# Substitutions in a minibinder against a gecko galectin

The target is a galectin from Eublepharis macularius: MANARQCPSNNAAASRPIRIWKMTQLERFLVDESIIVKGKVAAKAKSFAISLGQDASNLYICFKPDLANGIIKCHYKKDGKCGPERTCLSCPFHEGQEVQITFFLEGRDNNTIVTVELPDHTQFRFSSPVRRHVNKYVAVDGDFQQYPDRTQ

The starting design is a 93-residue minibinder: GDDSEDDEDVRVTIFGFRLADGSVVLIAINEDPDADEPVSLYPEDSDEDDADMERYTAAEAQALLEELRSDPDAEILFRLTERPGHIIIDFDL

A model of the two together, with the target as the first chain:
Amino acid sequence: MANARQCPSNNAAASRPIRIWKMTQLERFLVDESIIVKGKVAAKAKSFAISLGQDASNLYICFKPDLANGIIKCHYKKDGKCGPERTCLSCPFHEGQEVQITFFLEGRDNNTIVTVELPDHTQFRFSSPVRRHVNKYVAVDGDFQQYPDRTQ
Amino acid sequence: GDDSEDDEDVRVTIFGFRLADGSVVLIAINEDPDADEPVSLYPEDSDEDDADMERYTAAEAQALLEELRSDPDAEILFRLTERPGHIIIDFDL
């Protein structure tokens, strides 16, 4: 039972996921918010993913640019179950590019509306049945950021 | 309205480091000068590792940050800055 946190890369060619645990004050504030992710698309990037949610089983959005196919795929995860995938037919991300991706989160009834502003300033909205929570979870996978020991 | 969100009202700064074994260490700094408690972080998929999730004073967190920033075996992954209603996560460091 020793090593609950060992989760390095899956394969030698796999990305090295970064998971950010619950990062919160103990206060309970539920406000509309923006989350800005700044970084650099890797030099040989094929795809990457940014996941935002309450925890690993409850994601408002898993945002997955697929540079190889020129599309962006998104889904939510609720109680461990992935929702249907939606596809944006544009992918304004280029290998080596410094980018800023803005996620605007708004609560509506029991949904979260995620508005994603892309580096070319276009936006799309994604309605998620996962409610906002004081606990915040962020994960970044794939070909985002410059890792010196990244394979492929 | 008189609370400018662009000013220096940062609540929390978090740095993430990847160690040589692939694990990630988070260093959280509570920037509120009146804070009673450090920021609580919880590792992913951990329900028995609460004791591993503690807890640094601001001074201890700052010292560990400086140690990790100068450690050639530790790779800085991101800096997160939280203001009310506004989170910036910067992976381009």
């Amino acid at each position: 039972m020793a090593n609950a946190r060992q989760c390095p890369s899956n394969n030698a060619a796999a990305s090295r996921p970064i998971r950010i645990w619950k990062m919160t004050q103990l206060e309970r504030f539920l406000v509309d918010e923006s989350i800005i992710v700044k970084g650099k698309v890797a030099a040989k990037a094929k795809s990457f993913a940014i996941s935002l949610g309450q925890d690993a089983s409850n994601l408002y959005i898993c945002f997955k640019p697929d540079l190889a196919n020129g599309i962006i795929k998104c889904h939510y995860k609720k109680d461990g179950k992935c929702g249907p995938e939606r596809t944006c037919l544009s992918c304004p991300f280029h290998e080596g590019q410094e980018v800023q991706i803005t996620f605007f989160l708004e609560g509506r009834d029991n949904n979260t509306i995620v508005t994603v502003e892309l580096p070319d300033h276009t936006q799309f909205r994604f309605s998620s049945p996962v409610r906002r929570h004081v606990n915040k979870y962020v994960a970044v996978d794939g070909d985002f950021q410059q890792y010196p020991d990244r394979t492929q | 309205g008189d609370d400018s969100e662009d000013d220096e009202d940062v609540r929390v700064t978090i740095f993430g480091f990847r160690l040589a074994d692939g694990s990630v260490v988070l260093i959280a700094i509570n920037e509120d000068p009146d804070a009673d408690e450090p920021v609580s972080l919880y590792p992913e998929d951990s329900d028995e590792d609460d004791a591993d999730m503690e807890r640094y004073t601001a001074a201890e967190a700052q010292a560990l940050l400086e140690e990790l920033r100068s450690d050639p075996d530790a790779e800085i992954l991101f800096r997160l800055t939280e203001r009310p209603g506004h989170i910036i996560i910067d992976f381009d460091l």

The site centres on the target strand from E33 to K40. The binder's strand 6 and its flanking loop residues lie alongside, forming backbone hydrogen bonds with target S34, I36 and K38. Other binder residues reach the target's loops around I18 and Y147.

All structures and outcomes here come from computation, not from experiment. Each mutant is built on and compared with the incumbent, the best design so far. Substitutions are always in the binder.

## R18Y+G85L

R18Y+G85L is predicted to impair binding severely. In the incumbent, R18 on strand 1 rests against the like-charged target R16, while G85, in the loop before strand 6, forms a backbone hydrogen bond with target S34. The mutant cannot be placed reliably on the target, and this pair alone does not reveal which substitution is responsible.

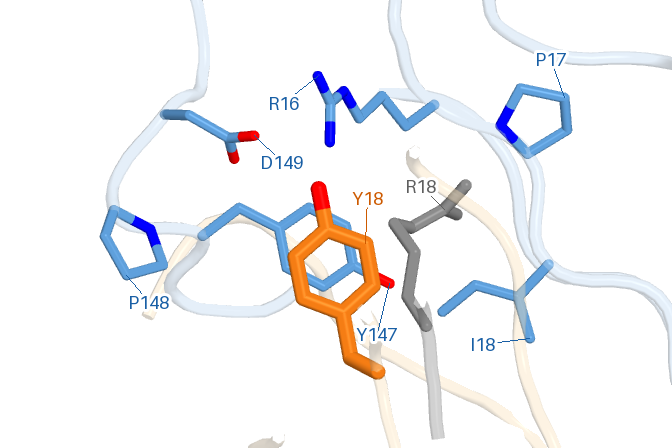
R18Y overlaid on the incumbent's pose near target R16 and Y147, with the old side chain gray, the new one orange and target residues blue. These views use one predicted model apiece and draw its polar contacts as dashes; the text follows the consensus of the predictions, so the two can differ.

## D50E+D92N+L93M

D50E+D92N+L93M gives a better predicted binder. All three lie in loops, and positions 50 and 93 make no lasting target contact before or after. D92 sits against target G39 and the acidic E98; neutral N92 keeps only the G39 contact. Relief of charge repulsion is a plausible reason, though D92N is not isolated. This mutant becomes the incumbent.

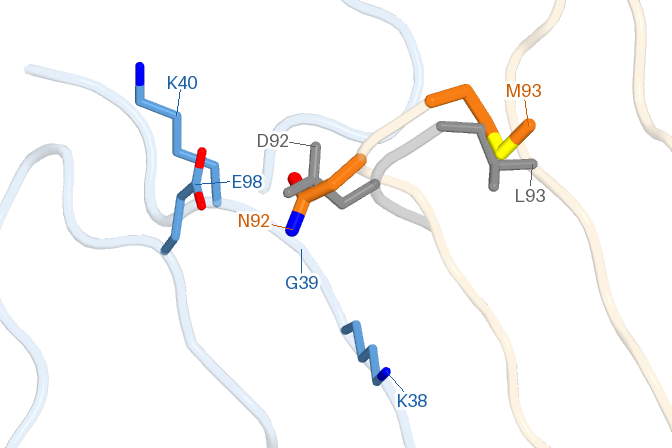
D92N and L93M with target K38, G39, K40 and E98.

## G85L

G85L alone is expected to hurt badly. The incumbent's backbone bond to target S34 gives way to a complex with no dependable arrangement, so this substitution could by itself account for the first mutant's result. Glycine adopts backbone angles that leucine disfavors, and the entry to strand 6 may need that freedom or simply lack room.

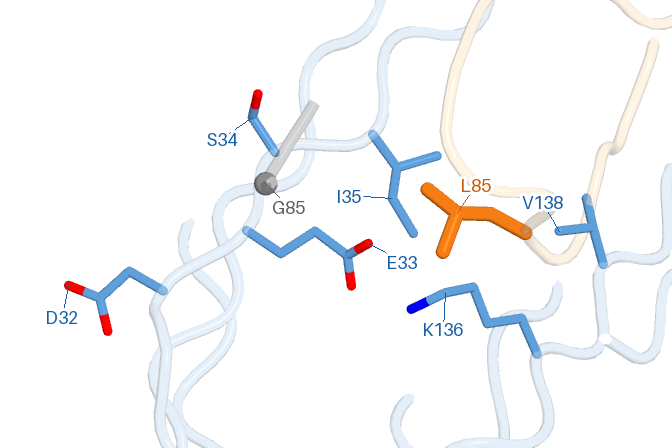
G85L overlaid on the incumbent's pose near target E33, S34 and I35.

## H86R

With H86R, the design is predicted to bind far worse. H86, on strand 6, hydrogen-bonds to target S34 and leans on I36, whereas the arginine mutant has no trustworthy bound structure. A compact polar ring probably serves both neighbors better than a long, flexible, charged chain.

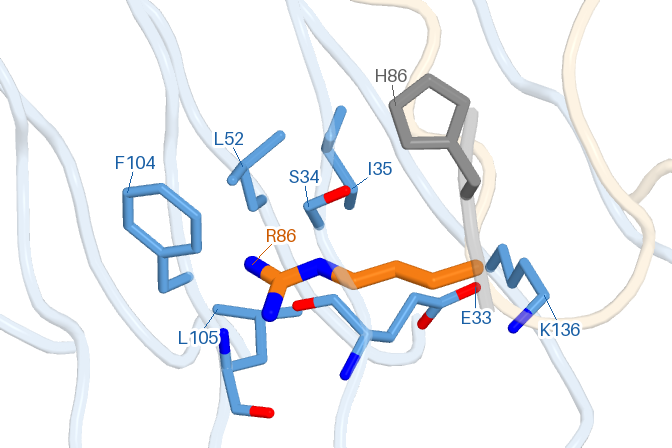
H86R overlaid on the incumbent's pose near target E33, S34 and I35.

## V12W+E37Y+F91E

V12W+E37Y+F91E is a much poorer predicted binder. Beforehand, V12 on strand 1 touches target K22, and loop residue E37 is free of the target. F91, just past strand 6, nestles among target I18, V37, V140 and F144. The mutant's placement is uncertain. Putting a charge into that hydrophobic patch is the likeliest cause, but the tryptophan and tyrosine may contribute.

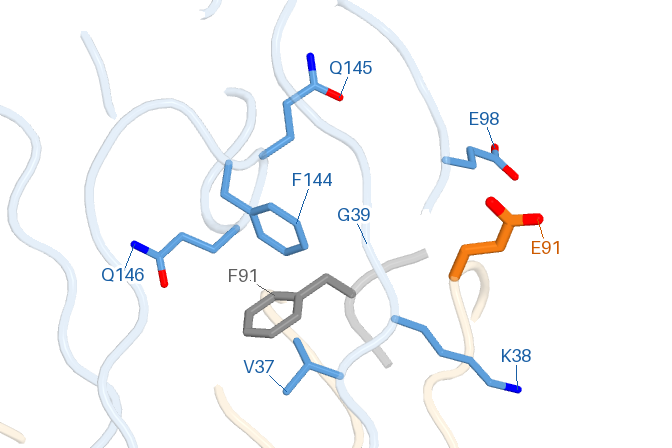
F91E overlaid on the incumbent's pose near target V37, K38 and F144.

## L77F+L80R

L77F+L80R is predicted to weaken binding greatly. These strand 5 leucines contact target Y147 and I20, respectively, and no convincing complex emerges once they are replaced. Either the bulkier ring or the new charge might disturb this nonpolar packing.

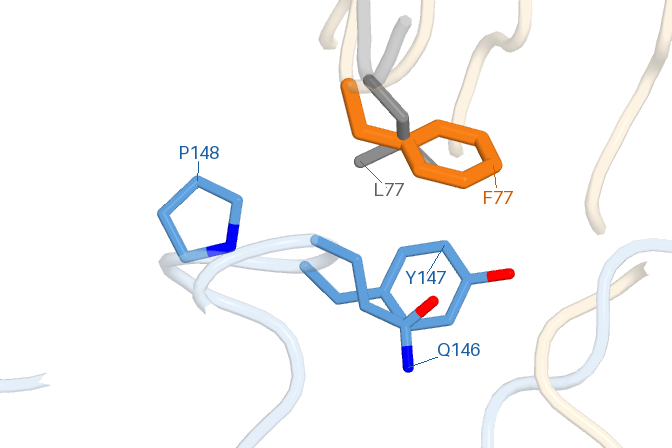
L77F overlaid on the incumbent's pose near target Q146, Y147 and P148.

## S46D+E82I

S46D+E82I is expected to hurt considerably. Loop position 46 goes from no stable contact to grazing target R19. On strand 5, E82 has a salt bridge to target K22, although it also lies near the acidic E33; I82 instead meets target L26 and F29. The binder shifts, its I87 gaining target F29 and its H86 losing target I36. The new hydrophobic contacts may draw it out of a better position.

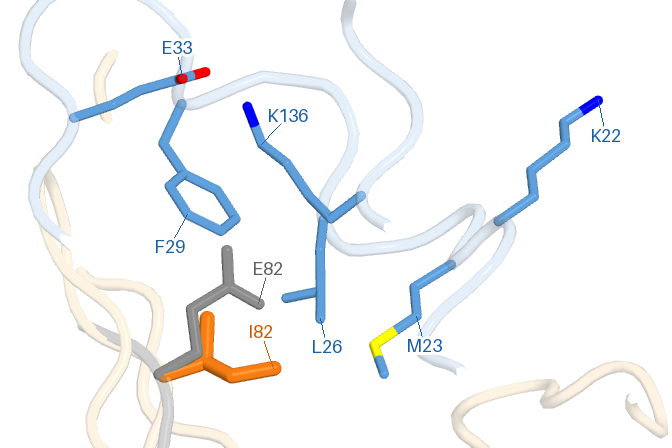
E82I with target K22, L26, F29 and E33.

## V12H+V24R

V12H+V24R is predicted to improve binding. On strand 1, V12's contact with target K22 gives way to H12 brushing target M23. On strand 2, V24 makes no lasting contact, but the longer R24 hydrogen-bonds to the backbone of target R16. The binder repositions, and its R18 no longer rests on target Y147. The new bond may help, though credit cannot be divided. Both substitutions pass into the incumbent.

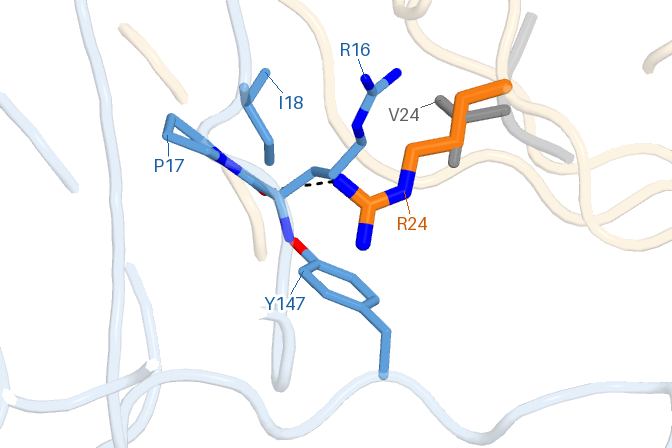
V24R with target R16, P17 and I18.

## R18Y+E44Y

R18Y+E44Y leaves predicted binding essentially unchanged. R18 only skims target Y147, P148 and R150, while Y18 lies against R150 and hydrogen-bonds to it and to the P148 backbone. Loop position 44 trades a hydrogen bond to the target R19 backbone for contact with target I18. Gains and losses may cancel, and the incumbent stays. Tyrosine at 18 appears tolerable in this setting.

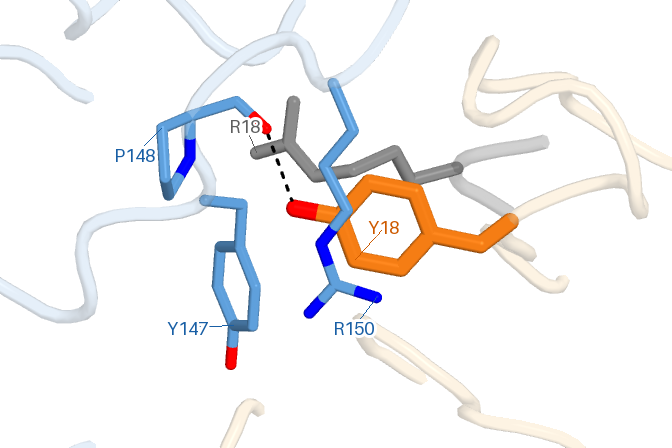
R18Y with target Y147, P148 and R150.

## T81L

T81L makes a poorer predicted binder. Neither residue at this strand 5 position holds a target contact, and binder H86 even gains packing against target S34. The contacts do not explain the decline.

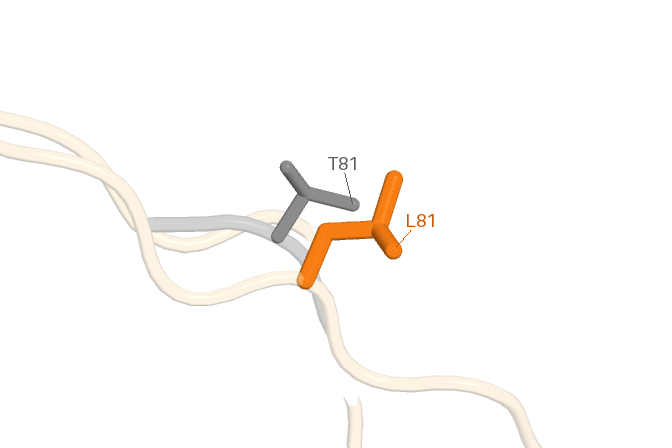
T81L, with no target residue near enough to draw.

## F91L

F91L is predicted to bind worse. F91 contacts target I18, V37, V140, Q145 and Y147, and its backbone bonds to K38 and Q145. Leucine keeps the K38 bond but packs only against V140 and Q145. Hydrophobicity alone seems insufficient: the broad ring apparently spans a patch that leucine cannot cover.

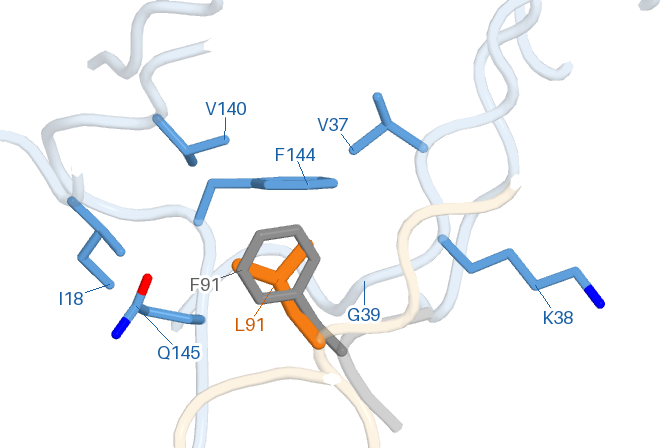
F91L with target I18, V37, K38, V140 and Q145.

## D73P+E82F

D73P+E82F is expected to impair binding sharply. Loop position 73 stays clear of the target. E82 now only grazes target M23, whereas F82 presses against it, and the binder moves. As with E82I, a hydrophobic residue here accompanies displacement, although the proline could also strain the binder's backbone.

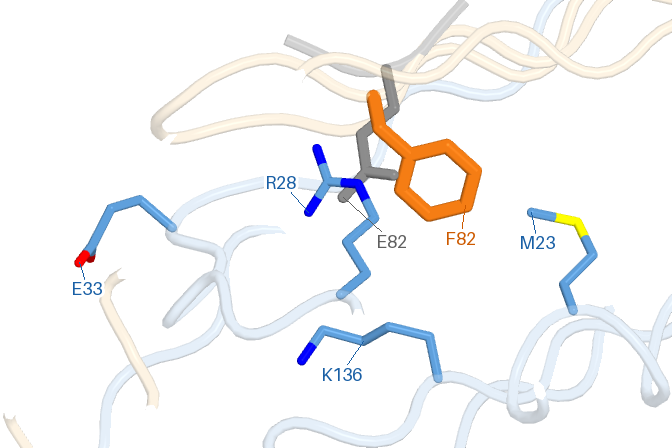
E82F with target M23, R28, E33 and K136.

## E48D

E48D is expected to help, and it joins the incumbent. The side chain at this loop position becomes one carbon shorter and keeps its charge. Neither version has a persistent target contact, so the interface offers no explanation.

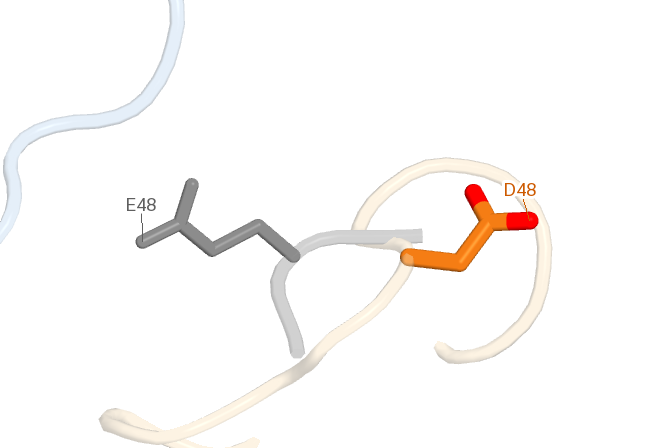
E48D, with the earlier binder overlaid on the new pose and no target residue near enough to draw.

## I14L+D73E+L80Y

I14L+D73E+L80Y is predicted to impair binding. On strand 1, I14 touches target M23, a contact its isomer leucine loses. Position 73 remains unengaged, and position 80, out of steady contact in this incumbent, gains only a light touch on target K136. Losing M23 may matter, but the effects are not separated.

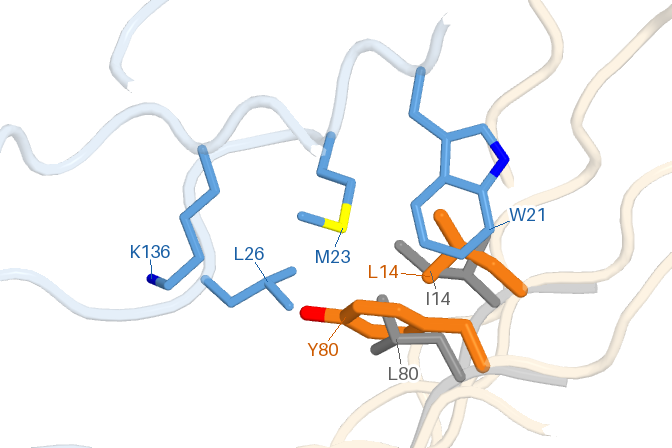
I14L and L80Y with target W21, M23, L26 and K136.

## D6L

The D6L mutant is a poorer predicted binder. This loop position near the N-terminus has no regular target contact either way, yet the binder shifts. Its E44 gains a salt bridge with target R16 and its F91 reaches target I18, while its H86 loses the hydrogen bond to target S34. That loss may outweigh the gains, though the cause of the movement is unclear.

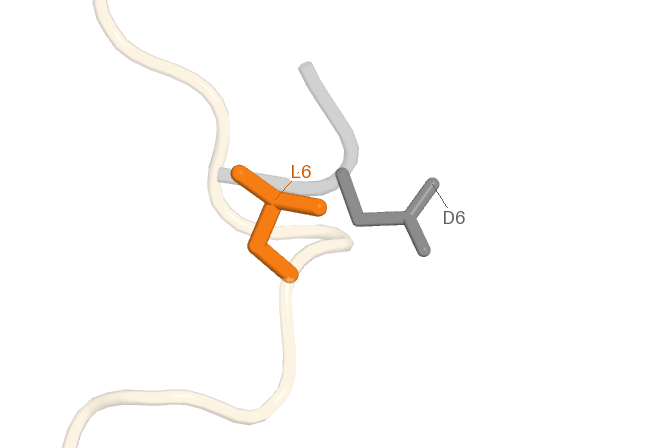
D6L, with no target residue near enough to draw.

## R24Q+Y42L

R24Q+Y42L is expected to hurt. R24 lightly touches target I18 in this incumbent, and the shorter Q24 makes no steady contact. On strand 3, L42 meets target W21 where Y42 had no partner. Arginine's reach may be useful, or the tyrosine may support the binder's fold.

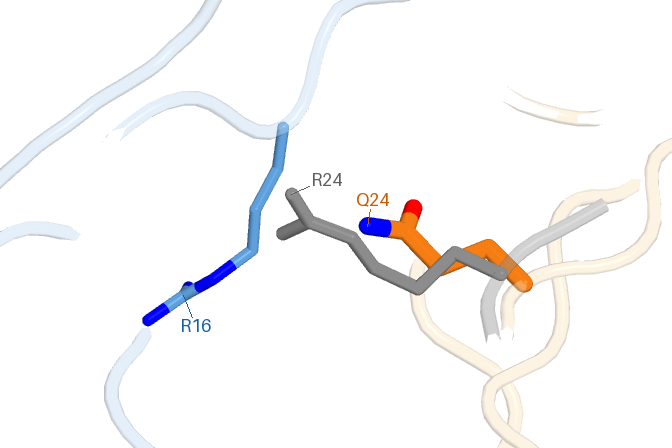
R24Q near target R16, with the earlier binder overlaid on the new pose.

## What the target wants from a binder

The best design carries V12H, V24R, E48D, D50E, D92N and L93M. It is a far better predicted binder than the start, and its interface is modelled with confidence.

Its sequence is: GDDSEDDEDVRHTIFGFRLADGSRVLIAINEDPDADEPVSLYPEDSDDDEADMERYTAAEAQALLEELRSDPDAEILFRLTERPGHIIIDFNM

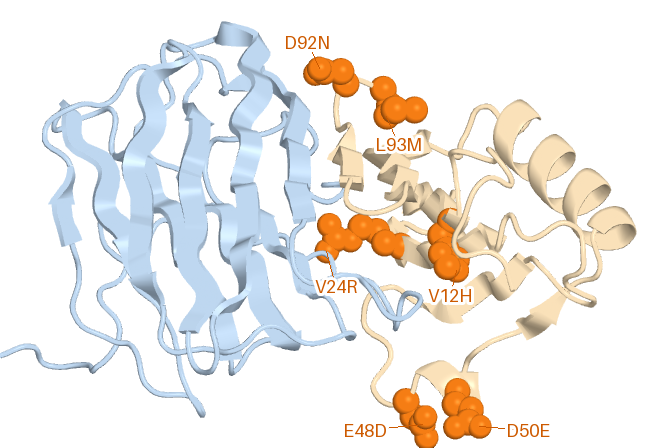
The final complex, with the target pale blue, the binder pale orange and side chains that differ from the start as orange spheres.

The predictions favor extending the target's sheet, with binder G85, I87, I89 and F91 forming backbone bonds to target S34, I36 and K38. Along this stretch, they favor glycine at 85 over leucine, histidine at 86 over arginine, and phenylalanine at 91 over leucine to cover target V37, V140 and Y147. The binder's I87, I88 and I89, never varied, supply nonpolar contacts with target I35, I36 and V138.

Support is less direct for neutral N92 near target E98, long R24, I14 against target M23 and L77 against target Y147, since each was changed only in combination. On similar evidence, a charge at 91 and hydrophobic residues at 82 are best avoided. Above all, the predictions favor preserving the strand pairing and its side-chain fit, because extra contacts elsewhere often come without any predicted gain in binding.